Q: The target is a host attachment protein from Erythrobacteraceae.

Target sequence: MKIATGTLVMAMDGSKAHLFKNAGDTQKPLLEPISSHQAANPRSSEQGTDRPGRSFSSGSPRRSAMGETDLHDLAETDFVREASQLLDKTQQEHDRGVILLASPTVLGEFRKCCPERLRPSILAEIGKDVVNHAPDKIVSIIDAVDG

Starting antibody Fv, numbered sequentially along each chain: VH: EVQLVQSGAEVKKPGASVKVSCKASGYTFDFYTIYWVRQAPGQGLEWIGEIFVLFGRKNFNEKFKSRATLTVDTSTSTAYLELSSLRSEDTAVYYCARDEALAYWGQGTLVTVSS VL: DIQMTQSPSSLSASVGDRVTITCKASQNINYNLAWFQQKPGKAPKGLIYSASFLQSGVPSRFSGSGSGTDFTLTISSLQPEDFATYYCQQTYFIPRTFGQGTKVEIK

The two are predicted to dock like this:
Amino acid sequence: MKIATGTLVMAMDGSKAHLFKNAGDTQKPLLEPISSHQAANPRSSEQGTDRPGRSFSSGSPRRSAMGETDLHDLAETDFVREASQLLDKTQQEHDRGVILLASPTVLGEFRKCCPERLRPSILAEIGKDVVNHAPDKIVSIIDAVDG
Amino acid sequence: EVQLVQSGAEVKKPGASVKVSCKASGYTFDFYTIYWVRQAPGQGLEWIGEIFVLFGRKNFNEKFKSRATLTVDTSTSTAYLELSSLRSEDTAVYYCARDEALAYWGQGTLVTVSS
Amino acid sequence: DIQMTQSPSSLSASVGDRVTITCKASQNINYNLAWFQQKPGKAPKGLIYSASFLQSGVPSRFSGSGSGTDFTLTISSLQPEDFATYYCQQTYFIPRTFGQGTKVEIK
Repeated sequence: MKIATGTLVMAMDGSKAHLFKNAGDTQKPLLEPISSHQAANPRSSEQGTDRPGRSFSSGSPRRSAMGETDLHDLAETDFVREASQLLDKTQQEHDRGVILLASPTVLGEFRKCCPERLRPSILAEIGKDVVNHAPDKIVSIIDAVDG
Repeated sequence: EVQLVQSGAEVKKPGASVKVSCKASGYTFDFYTIYWVRQAPGQGLEWIGEIFVLFGRKNFNEKFKSRATLTVDTSTSTAYLELSSLRSEDTAVYYCARDEALAYWGQGTLVTVSS
Repeated sequence: DIQMTQSPSSLSASVGDRVTITCKASQNINYNLAWFQQKPGKAPKGLIYSASFLQSGVPSRFSGSGSGTDFTLTISSLQPEDFATYYCQQTYFIPRTFGQGTKVEIK
């Protein structure tokens, strides 16, 4: 999809968020940073990526050992709520559409806490964790999405 | 225009505390992280910590964590660094700066710690 | 903590020269690198963000490149106002860390 001038772009995971605006045009987008927000250092092995093999569908012993996962999920949920509030306030100031990029899990948490006022301004939710990608790579990923 | 204006120079004795202010203008204060960085005479830059204004979330260089306090007053758009238990090696220029790219910096506050 | 190592520590160059400064991170920091300029007695000024993108108002003779652990700041045609010390900083890890600086002197 094309990125209109002034469109806000947020790339995030469970512990870091980068907020940009397109200071360019649809032909030559330029993601200019607005702000960033980071929680304390996340767990080194699970930086906003999928964790294959985790399941809550059985009564296995894994449920009894989920203490670390529960604490990580609570910290992630709190951070996603903060990022949604930042995005809402920034959108109010800029009055532009928003594109959000995060893993499917983080997008799920975002949808639970997204302010109602913000929802109509969300142009797209892209299920890719790109928080550590350069701005031009983020643009390429957005451009590849069918609009 | 974006401006960060810091409080004036300070002279302190070892064991004292100092509180440096950083008043922001020209932008919406709440949406940004304020970084605190220091530079000892003739030396490079050292990151002390950061505070995300909207939520008061803080990250510290472990070297300073036990002695540094970061606060904000959103009603005056002012950030504060308080450094306690001062030592002579804390003599430095202390800077505030905005966001992770550090595009905007205060003019600096010289803190001198001497007997 | 991530060590950021700049090379050279200092250099002398003439107006119009192409100047290259390198910055090496002790671990992979992806693109999370910024470059700063500091003139004597002044606060630092941001030049480059995300390794290669110019801050607003920075002259186009400045450019940045690199990713992972190896990064470069280039001044394509040195001007008298470019006499300064240059620092890199990584923002991928907490604590944030700076390179030791590169002093550029004009002959």

A: All structures and outcomes here are computed from models of the interface, not measured.

Q: What do heavy-chain F31W and light-chain R96Y do together?

A: The modelled interaction gets weaker, so neither is kept. Unlike phenylalanine, heavy-chain Trp31 makes no contact with target Leu86 and no backbone hydrogen bond to Ser35. Light-chain Tyr96 preserves the hydrogen bond to target Gln38. Either swap could be responsible.

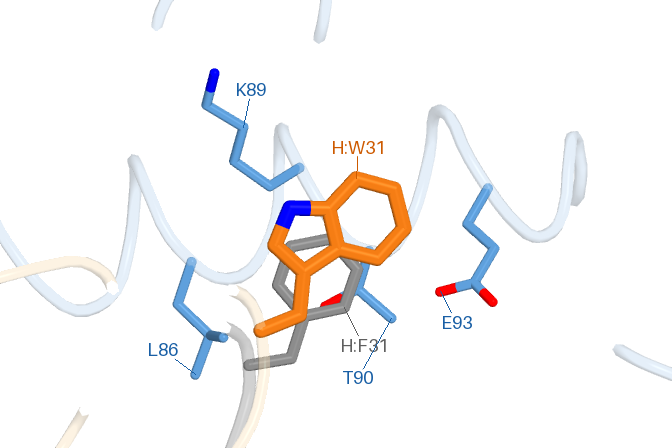
Heavy-chain F31W near target Leu86, Lys89, Thr90 and Glu93, with the old side chain gray, the new one orange and target residues blue. These views use one predicted model apiece and draw its polar contacts as dashes; the text counts only contacts that most of the models share.

Q: What about heavy-chain F31L alone?

A: This mutant is expected to be a stronger binder and becomes the best design so far. Leucine still rests against Lys89 and Thr90 on a target helix, but gives up Ser35, Leu86 and Glu93. A smaller hydrophobic group may fit more comfortably, though the contacts don't explain the gain.

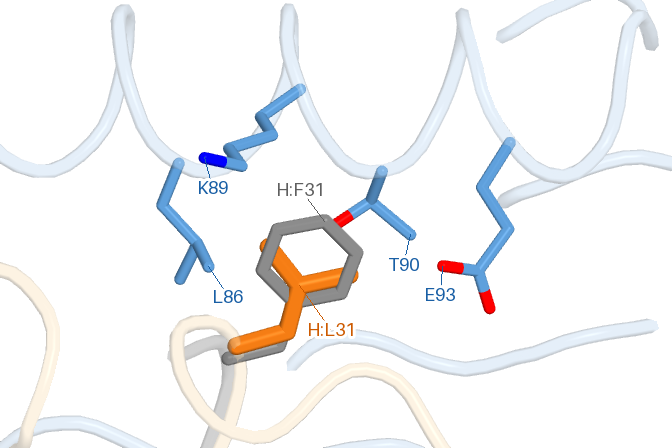
Heavy-chain F31L near target Leu86, Lys89, Thr90 and Glu93.

Q: And adding heavy-chain A101K and light-chain N30Y?

A: The modelled interaction gets stronger, and both carry forward. In CDR-H3, where alanine had no lasting contact, lysine forms a salt bridge with target Glu32 and meets Pro33. In CDR-L1, tyrosine lies against target Asn132, which asparagine only grazed. Longer reach may help at either site.

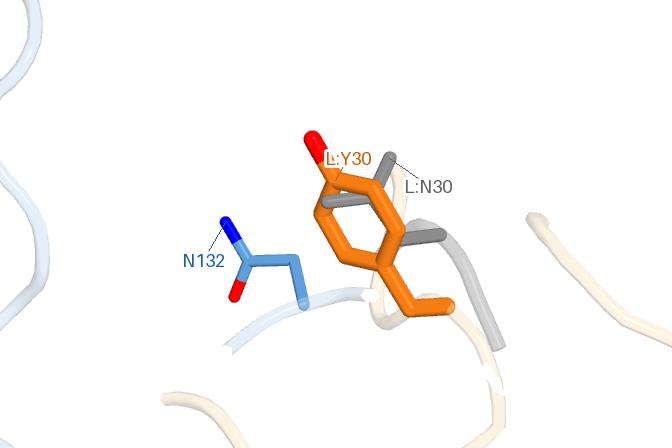
Light-chain N30Y beside target Asn132.

Q: What happens with heavy-chain F55V and light-chain Y31W on top?

A: The result is expected to be a stronger binder and is now the best design so far. Valine keeps target Glu82 but lets go of His37 and Gln85. Tryptophan's broader ring adds target strand residues His18 and Phe20, and the residue hydrogen-bonds to the backbone of Asn132 and His133. The two swaps' effects cannot be separated here.

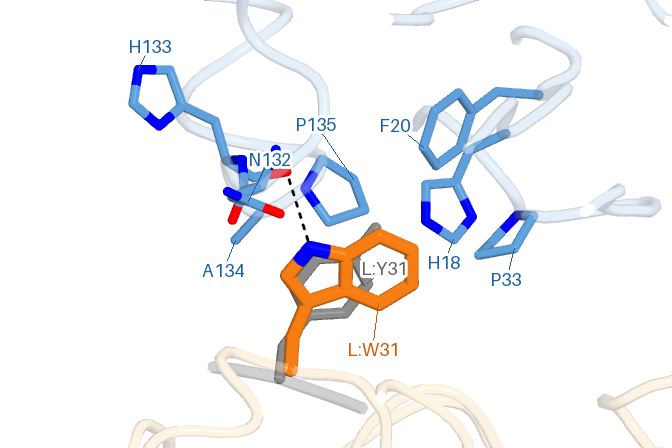
Light-chain Y31W among target His18, Phe20 and Asn132 to Pro135.

Q: How about light-chain W31Y with Y92F?

A: Predicted binding is about the same, so neither is adopted. Tyr31 loses the contacts tryptophan added, and Phe92, lacking a hydroxyl, loses a hydrogen bond to target Asn132. This casts doubt on tryptophan as the source of the previous gain.

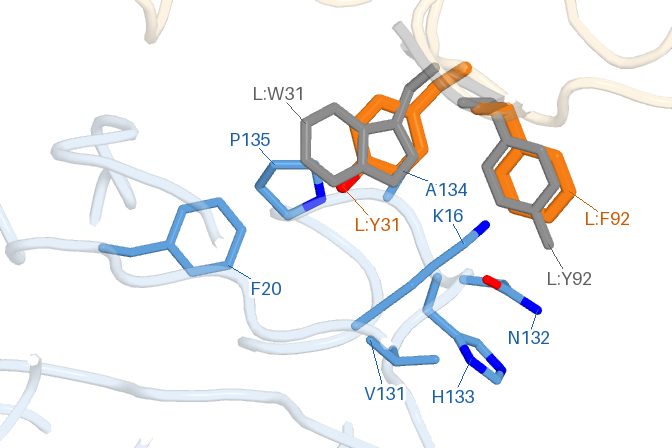
Light-chain W31Y and Y92F near target Lys16, Phe20 and Val131 to Pro135.

Q: What does light-chain F53N do?

A: The modelled interaction holds steady, and phenylalanine stays. Its ring in CDR-L2 covers target Leu30, Leu31, Pro33 and Pro135, whereas asparagine finds no stable partner. The contacts don't explain why leaving this hydrophobic patch costs so little.

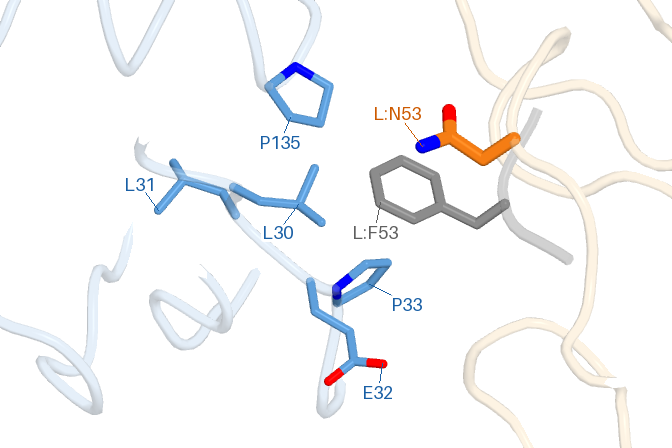
Light-chain F53N near target Leu30, Leu31, Pro33 and Pro135.

Q: And heavy-chain Y32L?

A: It is expected to bind about as well and is set aside. Leucine loses tyrosine's contact with target Ser35, suggesting that this contact contributes little.

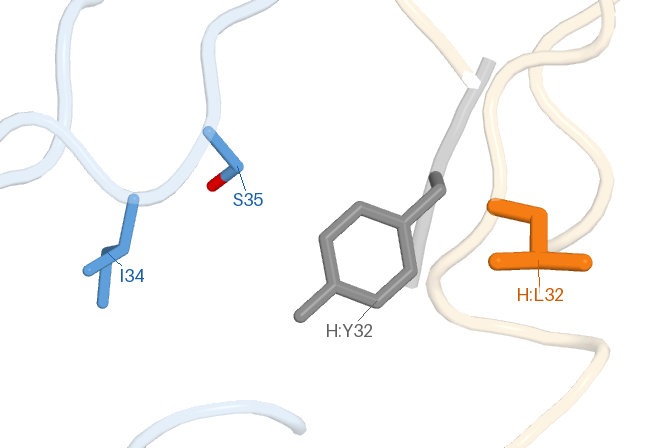
Heavy-chain Y32L beside target Ile34 and Ser35.

Q: What comes of heavy-chain T28N with E100T?

A: Predicted strength hardly moves, so neither is kept. Asparagine hydrogen-bonds to target Glu93 as threonine did. Heavy-chain Thr100 replaces glutamate's bond to target Ser36 with one to its backbone, and touches Ser35. These polar groups seem able to stand in for one another.

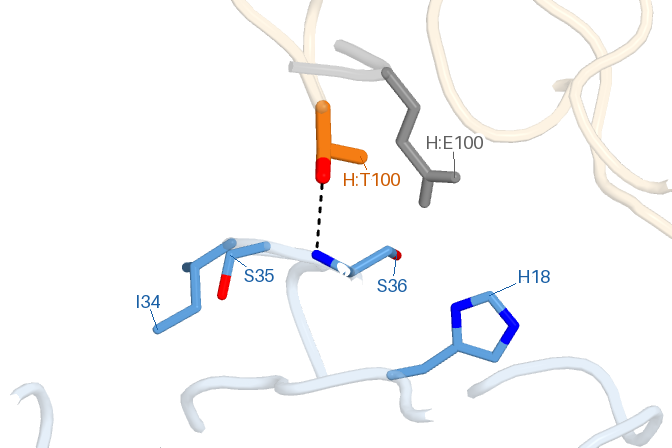
Heavy-chain E100T near target Ile34, Ser35 and Ser36.

Q: How do heavy-chain V55T and light-chain Y30F fare?

A: Their modelled interaction is level with the best design so far, which stands. Threonine, shaped like valine, adds a hydrogen bond to target Glu82, perhaps merely replacing one to water. Phenylalanine still lies against target Asn132, so tyrosine's hydroxyl looks optional.

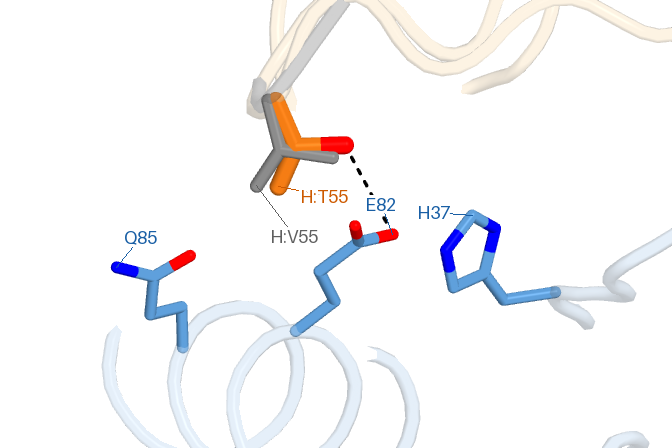
Heavy-chain V55T near target His37, Glu82 and Gln85.

Q: And heavy-chain K101R with light-chain Y92W?

A: Expected binding is similar, and neither carries forward. Heavy-chain Lys101 by now rests on target Ile34 without its earlier salt bridge, and arginine, also long and positive, does likewise. Tryptophan keeps the backbone bonds to target Lys16 and Gln38, trading a hydrogen bond to Asn132 for contact with Val131.

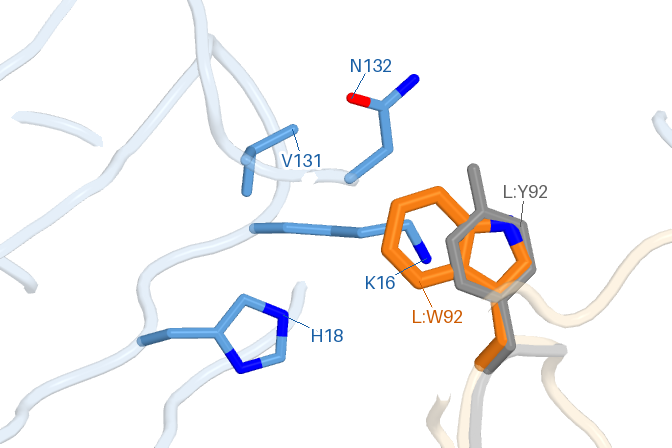
Light-chain Y92W near target Lys16, Val131 and Asn132.

Q: What about light-chain W31H alone?

A: The modelled interaction is essentially unchanged, and tryptophan stays. Histidine touches only target His133 and Ala134, giving up His18, Phe20, Pro135 and the backbone bonds. A smaller ring apparently suffices, though a new hydrogen bond from heavy-chain Asp99 to target Ser36 may compensate.

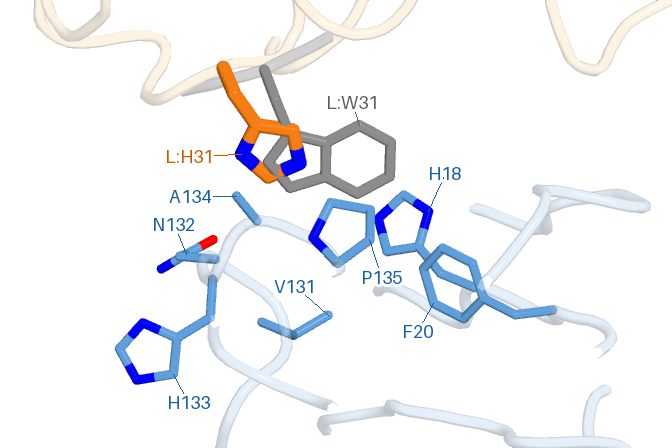
Light-chain W31H among target His18, Phe20, His133 and Ala134.

Q: What do heavy-chain D30E and E100D do?

A: They leave predicted binding much as it was and are dropped. Both preserve charge but alter reach: Glu30 loses the salt bridge to target Lys89, and Asp100 the hydrogen bond to target Ser36. Neither link appears essential.

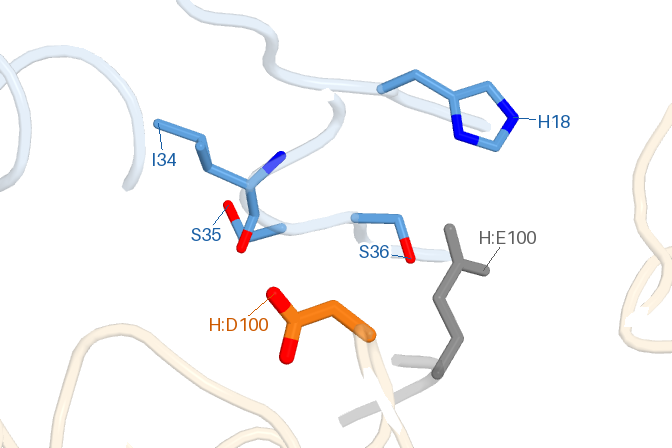
Heavy-chain E100D near target Ile34, Ser35 and Ser36.

Q: And heavy-chain Y32G with light-chain N32F?

A: This mutant is expected to be a comparable binder and is not kept. Glycine gives up target Ser35. Phenylalanine settles against target His18, which asparagine only brushed, but light-chain Trp31 loses that same residue, so one ring may simply displace another.

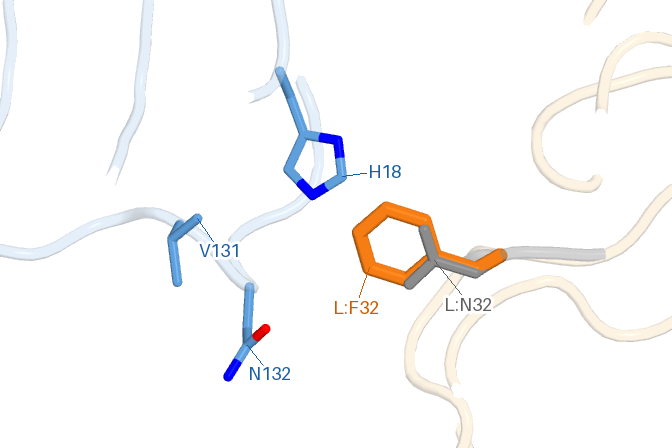
Light-chain N32F near target His18, Val131 and Asn132.

Q: What if heavy-chain R57L is paired with light-chain W31H?

A: That mutant is expected to be a weaker binder and is discarded. Leucine in CDR-H2 keeps target Ala39 and gains Phe79, but loses His37 and arginine's salt bridge to Glu82. Histidine again touches only target His133 and Ala134. Since W31H alone changes little, losing the arginine is the likely cause, although the swaps could interact.

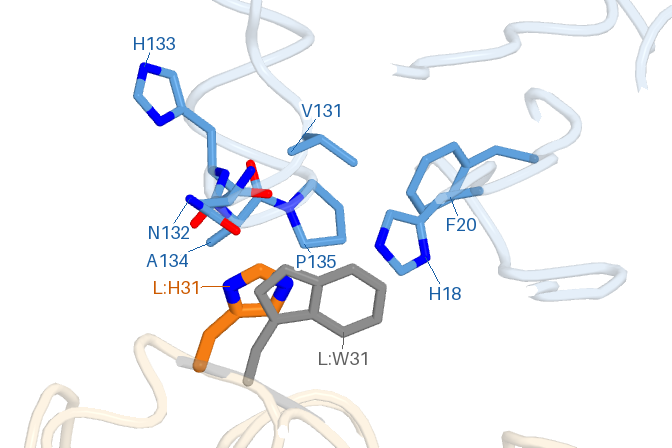
Light-chain W31H among target His18, Phe20, His133 and Ala134.

Q: How does heavy-chain Y32W fare?

A: The modelled interaction is no stronger or weaker to speak of, so tyrosine remains. Tryptophan leaves target Ser35 and only skims Ile34; its extra bulk seems to find no use.

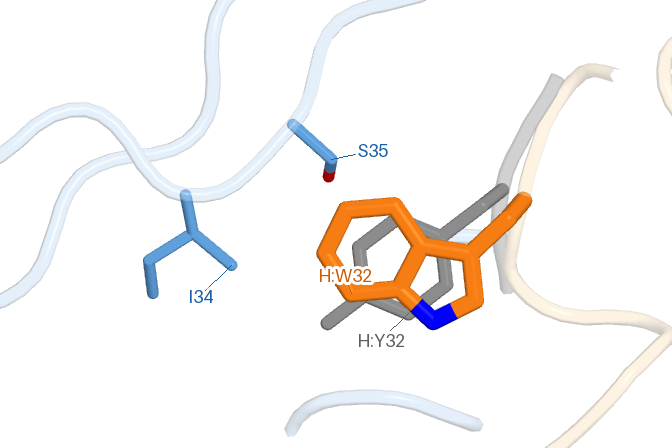
Heavy-chain Y32W beside target Ile34 and Ser35.

Q: And light-chain R96S?

A: Predicted binding stays about level, and arginine is retained. The short serine in CDR-L3 loses the hydrogen bond to target Gln38, but heavy-chain Glu50 forms one instead, which may offset the loss.

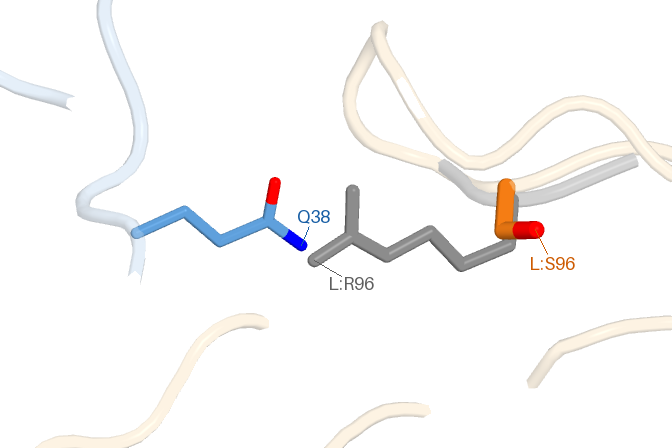
Light-chain R96S beside target Gln38.

Q: What about heavy-chain L54V with light-chain Y30W?

A: Expected strength is much the same, so neither is adopted. Valine touches target Leu86 where leucine touched Gln85, while heavy-chain Phe52 loses its hold on Leu86. Tryptophan covers target Asn132 as tyrosine did. The packing seems mostly redistributed.

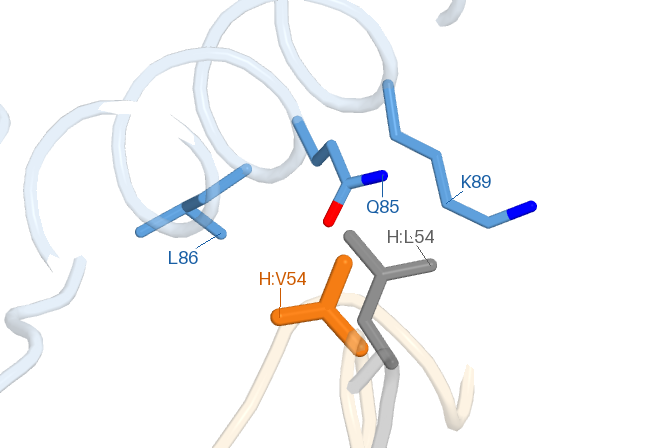
Heavy-chain L54V near target Gln85, Leu86 and Lys89.

Q: Which design is best overall?

A: The one carrying heavy-chain F31L, F55V and A101K with light-chain N30Y and Y31W. It is expected to be a far stronger binder than the start, and its interface is predicted with confidence.

Final sequence: VH: EVQLVQSGAEVKKPGASVKVSCKASGYTFDLYTIYWVRQAPGQGLEWIGEIFVLVGRKNFNEKFKSRATLTVDTSTSTAYLELSSLRSEDTAVYYCARDEKLAYWGQGTLVTVSS VL: DIQMTQSPSSLSASVGDRVTITCKASQNIYWNLAWFQQKPGKAPKGLIYSASFLQSGVPSRFSGSGSGTDFTLTISSLQPEDFATYYCQQTYFIPRTFGQGTKVEIK

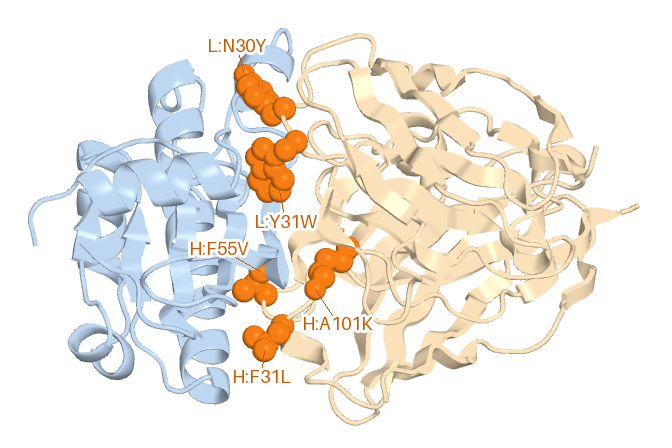
The final complex, with the target pale blue, the binder pale orange and side chains that differ from the start as orange spheres.

Q: What does this target want from a binder?

A: Along the target's helix, the predictions favor leucine over a large aromatic at heavy-chain position 31, against target Lys89 and Thr90. That is the only gain traced to a single swap. They also appear to favor positively charged heavy-chain Arg57 opposite target Glu82, with a small branched residue nearby at heavy-chain position 55.

At the target's Glu32 to Ile34 strand, a long, positive lysine or arginine suits heavy-chain position 101. Over target Asn132 to Pro135, the favored designs place rings at light-chain positions 30, 31 and 92, with ring type mattering little. The gains involving these regions come from paired swaps, so individual credit is uncertain.

The predictions argue against pairing heavy-chain F31W with light-chain R96Y, and probably against making heavy-chain Arg57 hydrophobic. They show no reward for resizing heavy-chain Tyr32, and an extra contact or hydrogen bond does not by itself mean stronger predicted binding.